Scientist: The target is a PemK family transcriptional regulator from the Parcubacteria group, possibly just one domain of it: MSFDFDNMYCGAIHRGDIILFFEDGKTQECPAVVVQDDALNQGLPTVICAKIEPYQKGDDVFVNEVLLPKEETGLGKDSICMLHKLETIERVQIVAKKAELPEETIQRIYHAVDITLGRFRDRV

The starting design is this 76-residue minibinder: GARARLLRAAAALLNYLVNATEREQFKRLRRAFKAVVEDGVKLSPETEREIEEVVSRNGPRNRRAFDEFLEAARAA

The two are predicted to dock like this:
């Protein structure tokens, strides 16, 4: 576990927030979007998030991914949120909040989660 | 080691307290935990009572995290 008492983000975390966190054993900040529901964000010691990587021009954006414009995330470049790369992190790993995604973008993210989990196949 | 266990226990408790306390209260408690972990000081009785009050109005997982921190601190 990588934890620095002085680096911890102390504010509230909500669904759709763009955050930076430290992976265990790493010193490089990793961007992610919080996908965990706010009732759980309030009570759990952990947060489910989806990793974000820079968008490379010419790359396909697959149905399980969401393109995030830099204007929405406060990250210096357009990015891709990958819903197949979900991580559960400890709340103390969060070191910054960069932005709050608009509801429309959050809805696209949850659509991609449903695709990732095969939820459309589970209809009865 | 004992210090690594104490750091893990402090972090585990902070995971809960950040949601259960106001921002300035949280920052003060975090400073106290840092001193316990890094400088080997004992948690003051006043701070223990403060955390106890927070834990008592939250769920049993908060309680267990606090108990584990106190055990780790005694062992260090």
């Amino acid at each position: 576990m990588s934890f620095d008492f002085d680096n911890m983000y102390c504010g509230a975390i909500h669904r759709g927030d763009i955050i930076l966190f430290f992976e265990d054993g790493k010193t490089q900040e990793c961007p992610a979007v919080v996908v965990q529901d706010d009732a759980l964000n309030q009570g759990l010691p952990t947060v489910i998030c989806a990793k974000i990587e820079p968008y490379q021009k010419g790359d396909d954006v697959f149905v399980n991914e969401v393109l995030l414009p830099k204007e929405e995330t406060g990250l210096g470049k357009d990015s891709i949120c990958m819903l197949h790369k979900l991580e559960t992190i400890e709340r103390v790993q969060i070191v910054a909040k960069k932005a709050e995604l608009p509801e429309e973008t959050i809805q696209r993210i949850y659509h991609a989660v449903d695709i990732t989990l095969g939820r459309f196949r589970d209809r009865v | 080691g004992a210090r690594a266990r104490l750091l893990r226990a402090a972090a585990a408790l902070l995971n809960y307290l950040v949601n259960a306390t106001e921002r300035e209260q949280f920052k003060r408690l975090r400073r106290a935990f840092k001193a316990v972990v890094e400088d080997g000081v004992k948690l003051s009785p006043e701070t223990e009572r403060e955390i106890e009050e927070v834990v008592s109005r939250n769920g049993p997982r908060n309680r267990r995290a606090f108990d584990e921190f106190l055990e780790a601190a005694r062992a260090a």

How does it sit?

Colleague: The poses and outcomes here all come from computer prediction, and none is measured in a lab. The binder uses two helices. In the first, Leu7, Ala10 and Leu14 lie against the target's Phe5, while Asn15 and Asn19 hydrogen bond to target backbone and Tyr16 rests on the target's Pro45. In the second, Phe26 covers the target's Met8 and Cys10, and Arg30, Lys34 and Val37 flank its Phe5.

Scientist: What happens with leucine 14 to isoleucine and phenylalanine 26 to serine?

Colleague: Predicted affinity decreases sharply, and the mutant has no reliable placement. Leu14 lies against the target's Phe3 and Phe5, and Phe26 against its Met8 and Cys10. Reshaping one hydrophobic side chain and making the other small and polar may disrupt that packing, though either could be responsible.

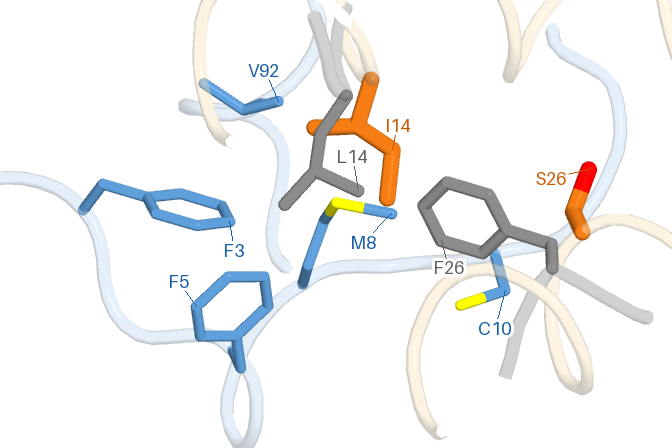
Leucine 14 to isoleucine and phenylalanine 26 to serine near target Phe3, Phe5, Met8 and Cys10, with old side chains gray, new ones orange and target residues blue. These views use one predicted model apiece and draw its polar contacts as dashes; a bond that most other predictions lack is treated as absent in the text.

Scientist: And alanine 11 to arginine with arginine 30 to valine?

Colleague: That pair is predicted to improve binding. Arg11 keeps alanine's contact with the target's Phe3 and forms salt bridges to its Asp24 and Glu90. Val30 gives up arginine's hydrogen bonds to the backbone of target Phe5 and Met8, but nestles against both residues. Matching charge and hydrophobic fit could each contribute. This mutant becomes the running best.

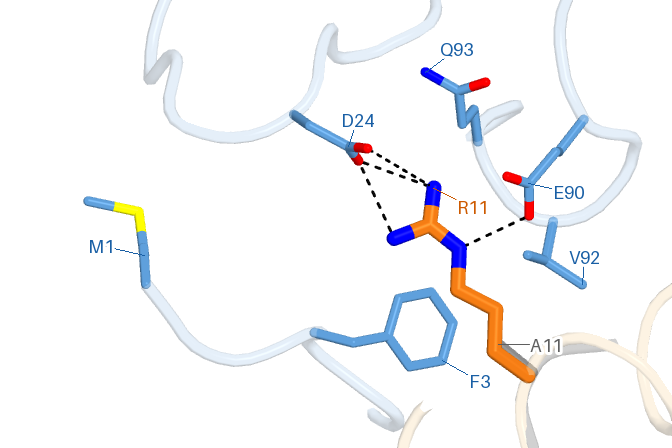
Alanine 11 to arginine, with target Phe3, Asp24 and Glu90.

Scientist: From there, what about valine 30 to methionine and lysine 34 to serine?

Colleague: The mutant is expected to be a much weaker binder. Met30 touches the target's Phe5 and Met8 as valine does, but Ser34 loses lysine's contact with target Phe5 and its salt bridge to target Asp6. Serine's lack of reach and charge is a plausible cause, though methionine may also matter.

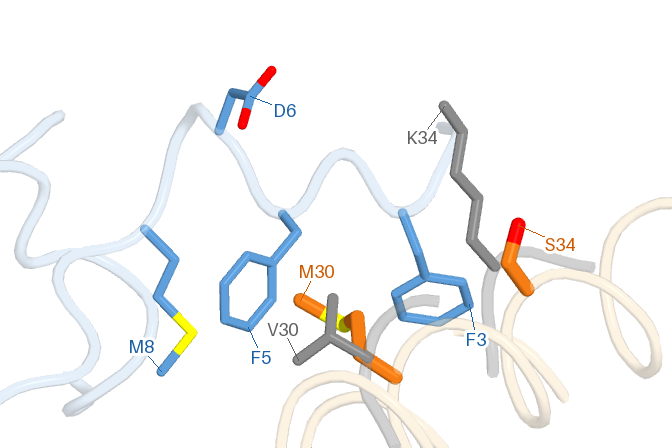
Valine 30 to methionine and lysine 34 to serine, beside target Phe5, Asp6 and Met8.

Scientist: Take arginine 11 to isoleucine and asparagine 15 to methionine.

Colleague: Together they are expected to hurt badly. Ile11 still meets the target's Phe3 but cannot pair with its acids. Met15 stays against the target's Pro45, Glu90 and Val92, without asparagine's hydrogen bonds to Glu90 and the backbone of Arg91 and Val92. Hydrophobic contact seems a poor replacement for this polar network.

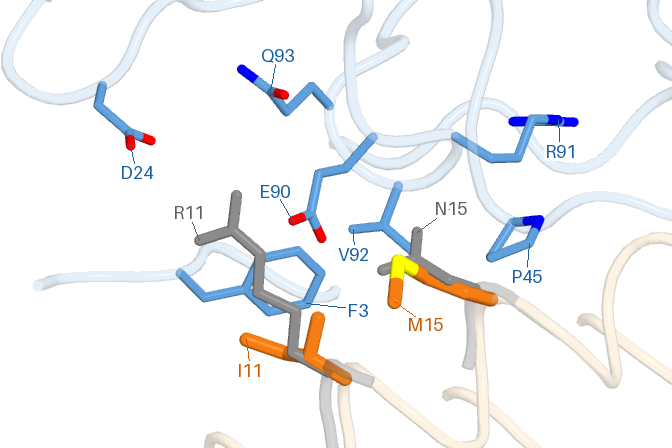
Arginine 11 to isoleucine and asparagine 15 to methionine, with target Asp24, Pro45, Glu90 and Val92.

Scientist: What if both shrink, arginine 11 to alanine and asparagine 15 to alanine?

Colleague: Predicted affinity again decreases steeply. Ala11 touches the target's Phe3 and Val92, and Ala15 only its Pro45. The same salt bridges and hydrogen bonds vanish, so the extra nonpolar bulk is unlikely to be the whole problem in the previous mutant.

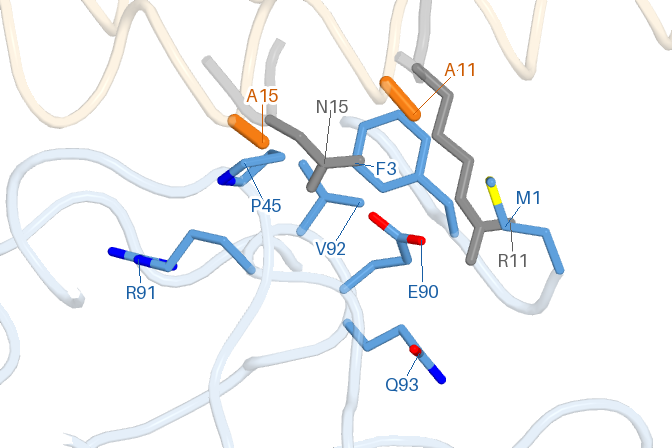
Arginine 11 to alanine and asparagine 15 to alanine, near target Phe3, Pro45, Glu90 and Val92.

Scientist: How about leucine 14 to glutamate with phenylalanine 33 to isoleucine?

Colleague: They are predicted to impair binding severely, leaving no trustworthy pose. In the running best, Leu14 sits against the target's Phe5, which the binder's Phe33 merely grazes. A charge beside that ring is probably costly, although this pair alone cannot assign blame.

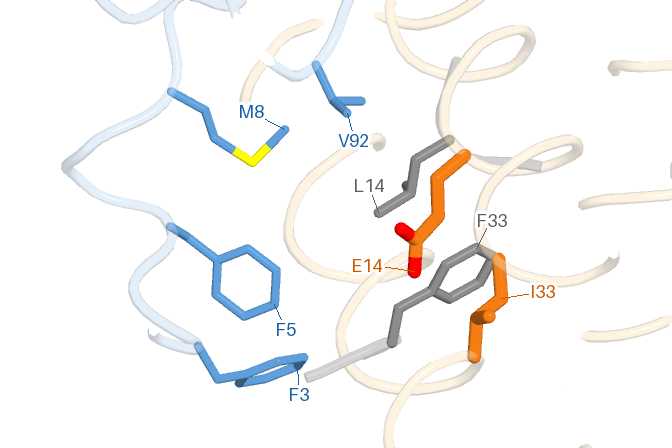
Leucine 14 to glutamate and phenylalanine 33 to isoleucine, near target Phe3, Phe5 and Met8.

Scientist: Then asparagine 15 to arginine and valine 30 to phenylalanine?

Colleague: These are expected to reduce affinity greatly, and the placement becomes uncertain. Asn15 fits among the target's Pro45, Glu90 and Val92, and Val30 against its Phe5 and Met8. Both replacements are much larger, so crowding at either site is possible.

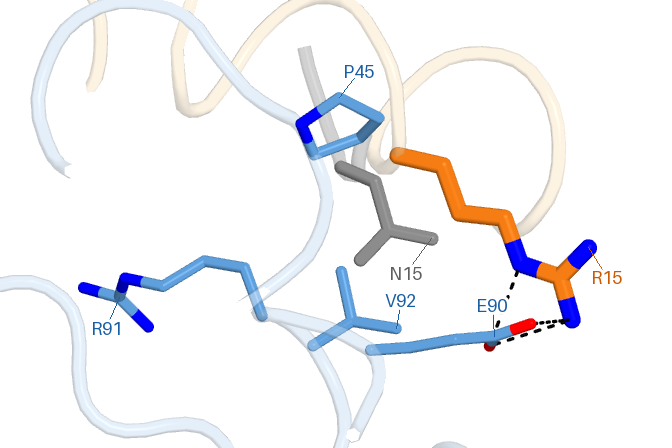
Asparagine 15 to arginine, with target Pro45, Glu90, Arg91 and Val92.

Scientist: What about phenylalanine 33 to isoleucine with valine 37 to glutamate?

Colleague: Expect a far weaker binder, again without a dependable pose. Val37 lies against the target's Phe5, so glutamate would bring charge to that ring once more. But Ile33 appears in both glutamate mutants and remains a suspect too.

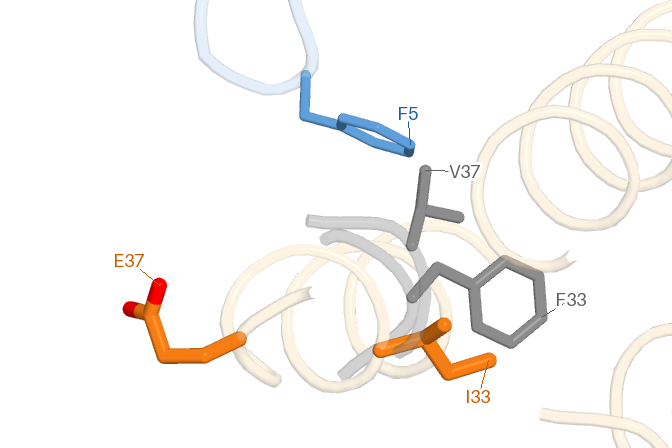
Phenylalanine 33 to isoleucine and valine 37 to glutamate, laid onto the earlier design's pose beside target Phe5.

Scientist: And phenylalanine 33 to isoleucine with asparagine 15 to serine?

Colleague: Predicted affinity increases, making this the running best. Ser15 keeps the contact with the target's Pro45 and the hydrogen bond to its Val92 backbone, but drops those to its Glu90 and Arg91. The binder's Arg11 now also touches target Val92, so a smaller neighbor may let it settle. Ile33 only brushes the target's Phe5. Its acceptance here points toward the glutamates in those earlier mutants.

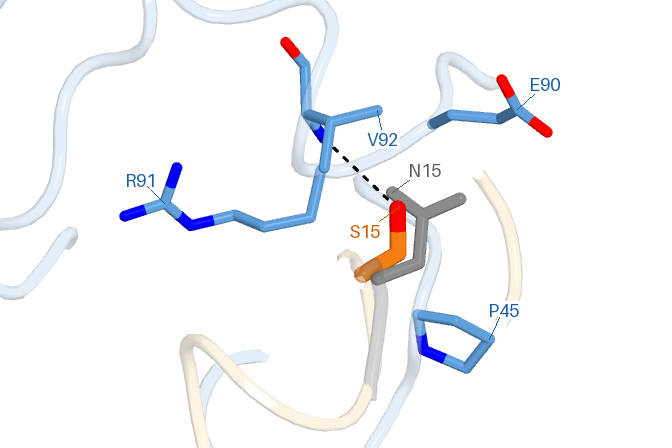
Asparagine 15 to serine, with target Pro45, Glu90, Arg91 and Val92.

Scientist: How do arginine 11 to tyrosine and tyrosine 16 to arginine fare?

Colleague: They are expected to hurt considerably. Tyr11 retains the target's Phe3 but loses its Val92 and the salt bridges to its Asp24 and Glu90. Arg16 still touches the target's Pro45, though without a ring to lay against it. The binder's Ser15 gains hydrogen bonds, apparently without compensating.

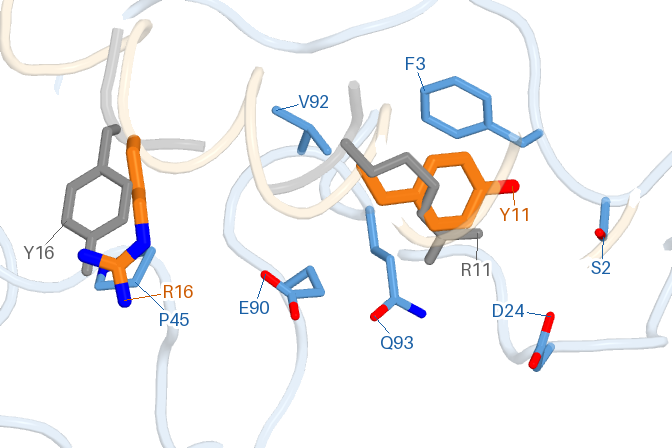
Arginine 11 to tyrosine and tyrosine 16 to arginine, near target Phe3, Asp24, Pro45 and Glu90.

Scientist: Consider phenylalanine 26 to alanine and isoleucine 33 to asparagine.

Colleague: Predicted affinity is essentially unchanged, so the running best stands. Ala26 keeps the target's Cys10 but loses its Met8, Asn33 stays peripheral, and the binder's Asn19 gains a hydrogen bond to target Arg91. The ring at 26 looks dispensable here, so the earlier loss may reflect Ile14 or serine's polarity.

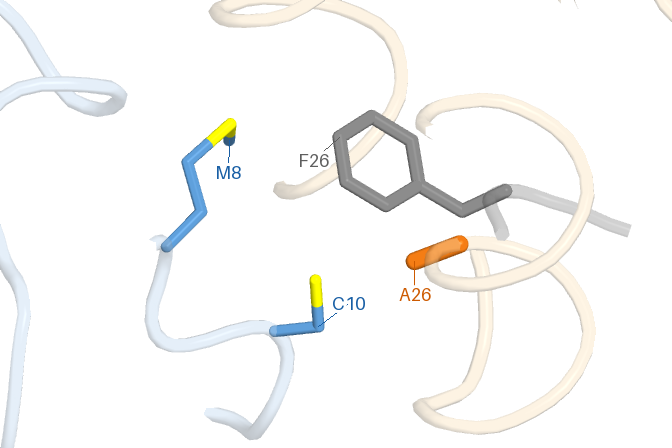
Phenylalanine 26 to alanine, with target Met8 and Cys10.

Scientist: What about alanine 10 to valine and tyrosine 16 to histidine?

Colleague: That mutant is predicted to bind much more weakly. Val10 still touches the target's Phe5 and His16 its Pro45, but the binder's Leu7 loses target Phe3 and Phe5. Added bulk at 10 might displace those rings, or histidine might cover the proline less well.

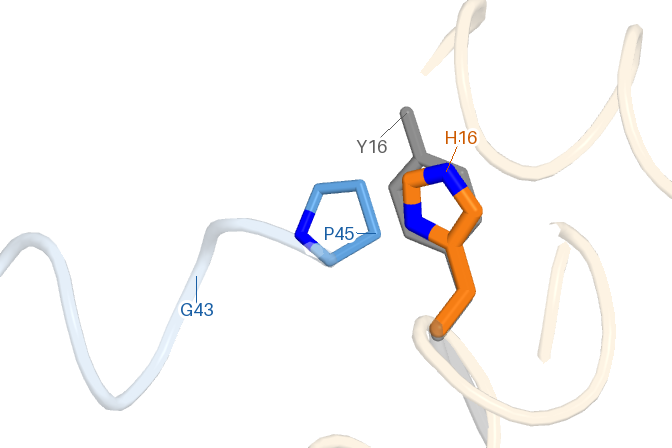
Tyrosine 16 to histidine, with target Gly43 and Pro45.

Scientist: And leucine 7 to methionine with glutamate 38 to isoleucine?

Colleague: They are expected neither to help nor to hurt appreciably, and are not kept. Met7 meets the target's Phe3 and Phe5 like leucine, and Ile38 touches that Phe5 like glutamate. Both positions seem to have some latitude.

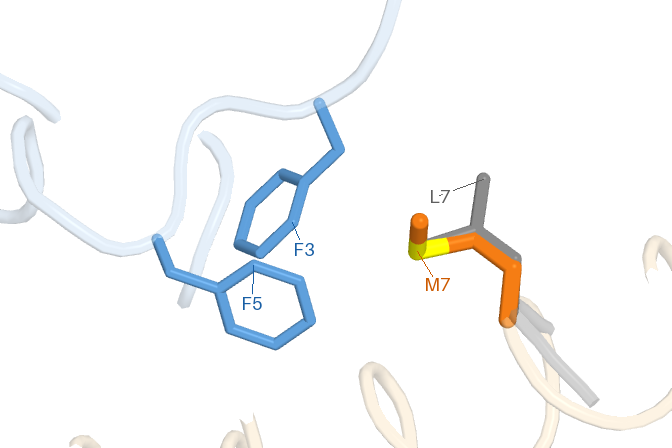
Leucine 7 to methionine, beside target Phe3 and Phe5.

Scientist: Suppose it is tyrosine 16 to glutamate and glutamate 38 to lysine.

Colleague: A large decrease in affinity is predicted. Glu16 still touches the target's Pro45 and Lys38 its Phe5, so the contacts don't explain it. Every replacement of Tyr16 accompanies a steep loss, suggesting that its broad ring suits the proline, but none is tested alone.

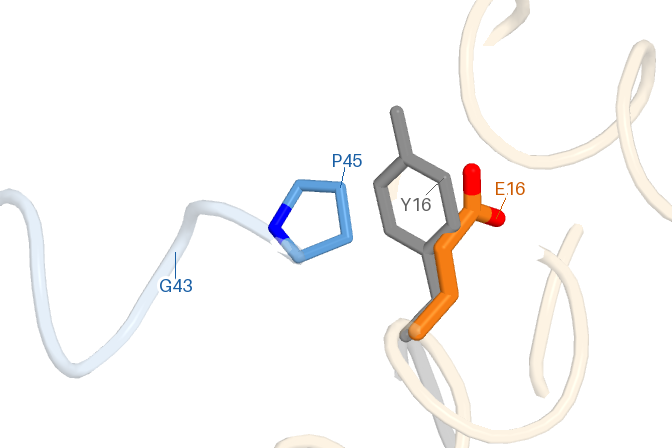
Tyrosine 16 to glutamate, with target Gly43 and Pro45.

Scientist: What do arginine 11 to proline and valine 18 to isoleucine do?

Colleague: They are predicted to impair binding heavily. Pro11 holds only the target's Phe3, forfeiting the salt bridges, and proline can distort a helix. The binder's Leu7 also slips off target Phe3 and Phe5. Ile18 preserves valine's contacts with the target's Cys10 and Arg91, making proline the likelier cause.

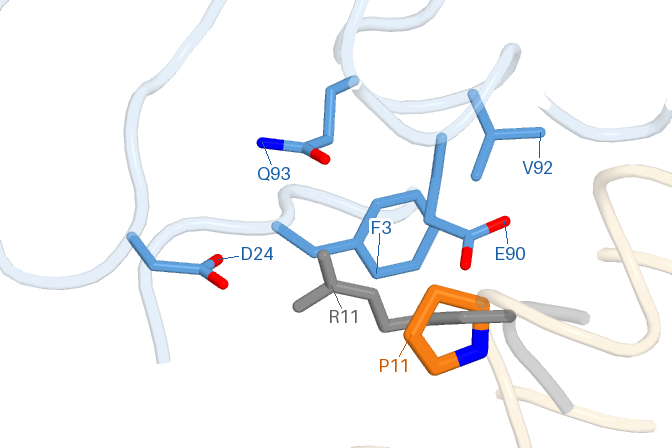
Arginine 11 to proline, with target Phe3, Asp24, Glu90 and Val92.

Scientist: How about alanine 12 to threonine and serine 15 to glycine?

Colleague: This pair is expected to enhance affinity and becomes the running best. Thr12 makes firm contact with the target's Pro45, which alanine only skims. Gly15 surrenders serine's hydrogen bond to target Val92 and hardly touches the surface. Perhaps less bulk at 15 lets the helix seat better while threonine takes over at the proline, but their effects aren't separated.

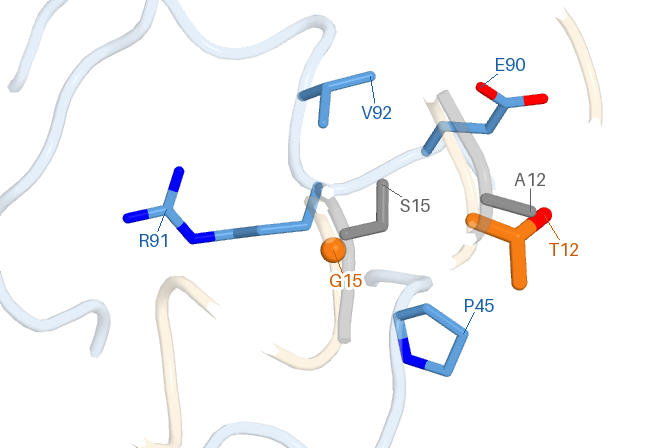
Alanine 12 to threonine and serine 15 to glycine, near target Pro45, Arg91 and Val92.

Scientist: And alanine 10 to leucine with lysine 34 to isoleucine?

Colleague: The expectation is a weaker binder. Leu10 presses more fully against the target's Phe5, and Ile34 keeps that contact but loses the salt bridge to target Asp6. The binder's Leu7 and Val37 both lose Phe5. Crowding at 10 and lost charge at 34 would each fit earlier results.

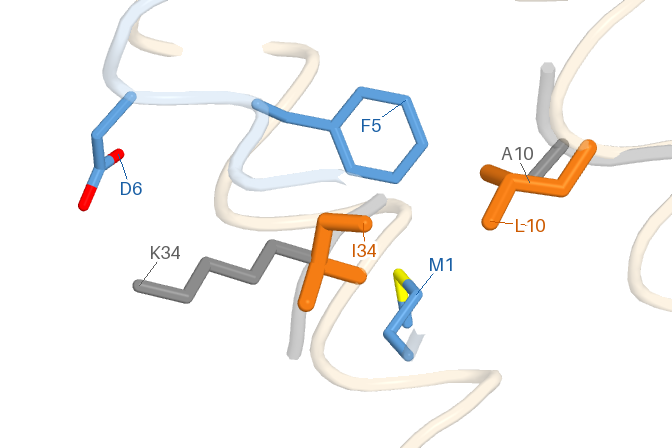
Alanine 10 to leucine and lysine 34 to isoleucine, near target Phe5 and Asp6.

Scientist: What about valine 18 to isoleucine with glutamate 38 to glutamine?

Colleague: Predicted affinity stays about level, and neither substitution is kept. Ile18 retains the target's Cys10 and Arg91, and Gln38 its Phe5. That tolerance further implicates Pro11 in the earlier mutant containing Ile18.

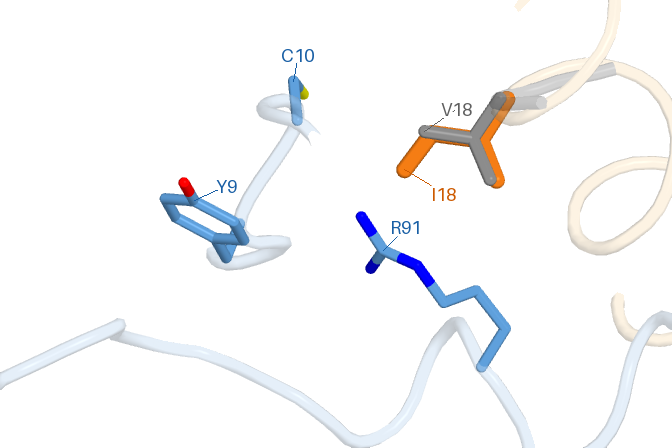
Valine 18 to isoleucine, with target Tyr9, Cys10 and Arg91.

Scientist: Which design is best overall?

Colleague: The one carrying Arg11, Thr12, Gly15, Val30 and Ile33. It has a confidently modelled interface and is expected to be a far stronger binder than the start: GARARLLRAARTLLGYLVNATEREQFKRLVRAIKAVVEDGVKLSPETEREIEEVVSRNGPRNRRAFDEFLEAARAA

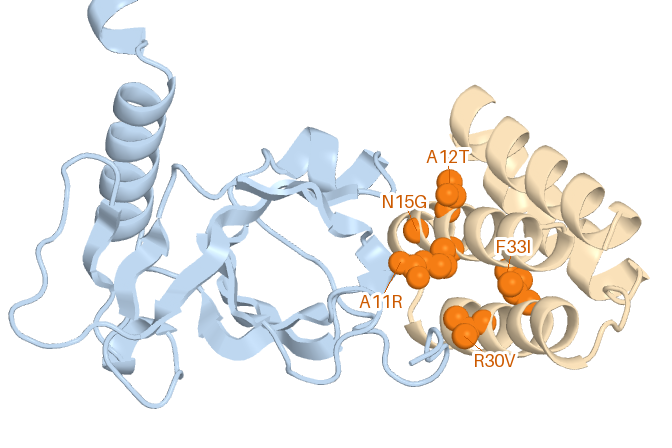
The final complex, with the target pale blue, the binder pale orange and side chains that differ from the start as orange spheres.

Scientist: So what does this target want from a binder?

Colleague: The predictions favor mostly hydrophobic surroundings for the target's Phe3 and Phe5, supplied by the binder's Leu7, Leu14, Val30 and Val37. They favor positive charges facing its acids: Arg11 for target Asp24 and Glu90, and Lys34 for target Asp6. Near the target's Pro45, they favor Thr12 and Tyr16, with serine or glycine at 15. The binder's Asn19 hydrogen bonds to the backbone of target Asn41 and Leu44, though it is never varied. Binder positions 18, 26, 33 and 38 allow some choice.

The predictions argue against removing Arg11, Tyr16 or Lys34, putting glutamate at 14 or 37, or adding bulk at 10, 15 or 30. Because every mutant pairs substitutions, each of these preferences is an inference.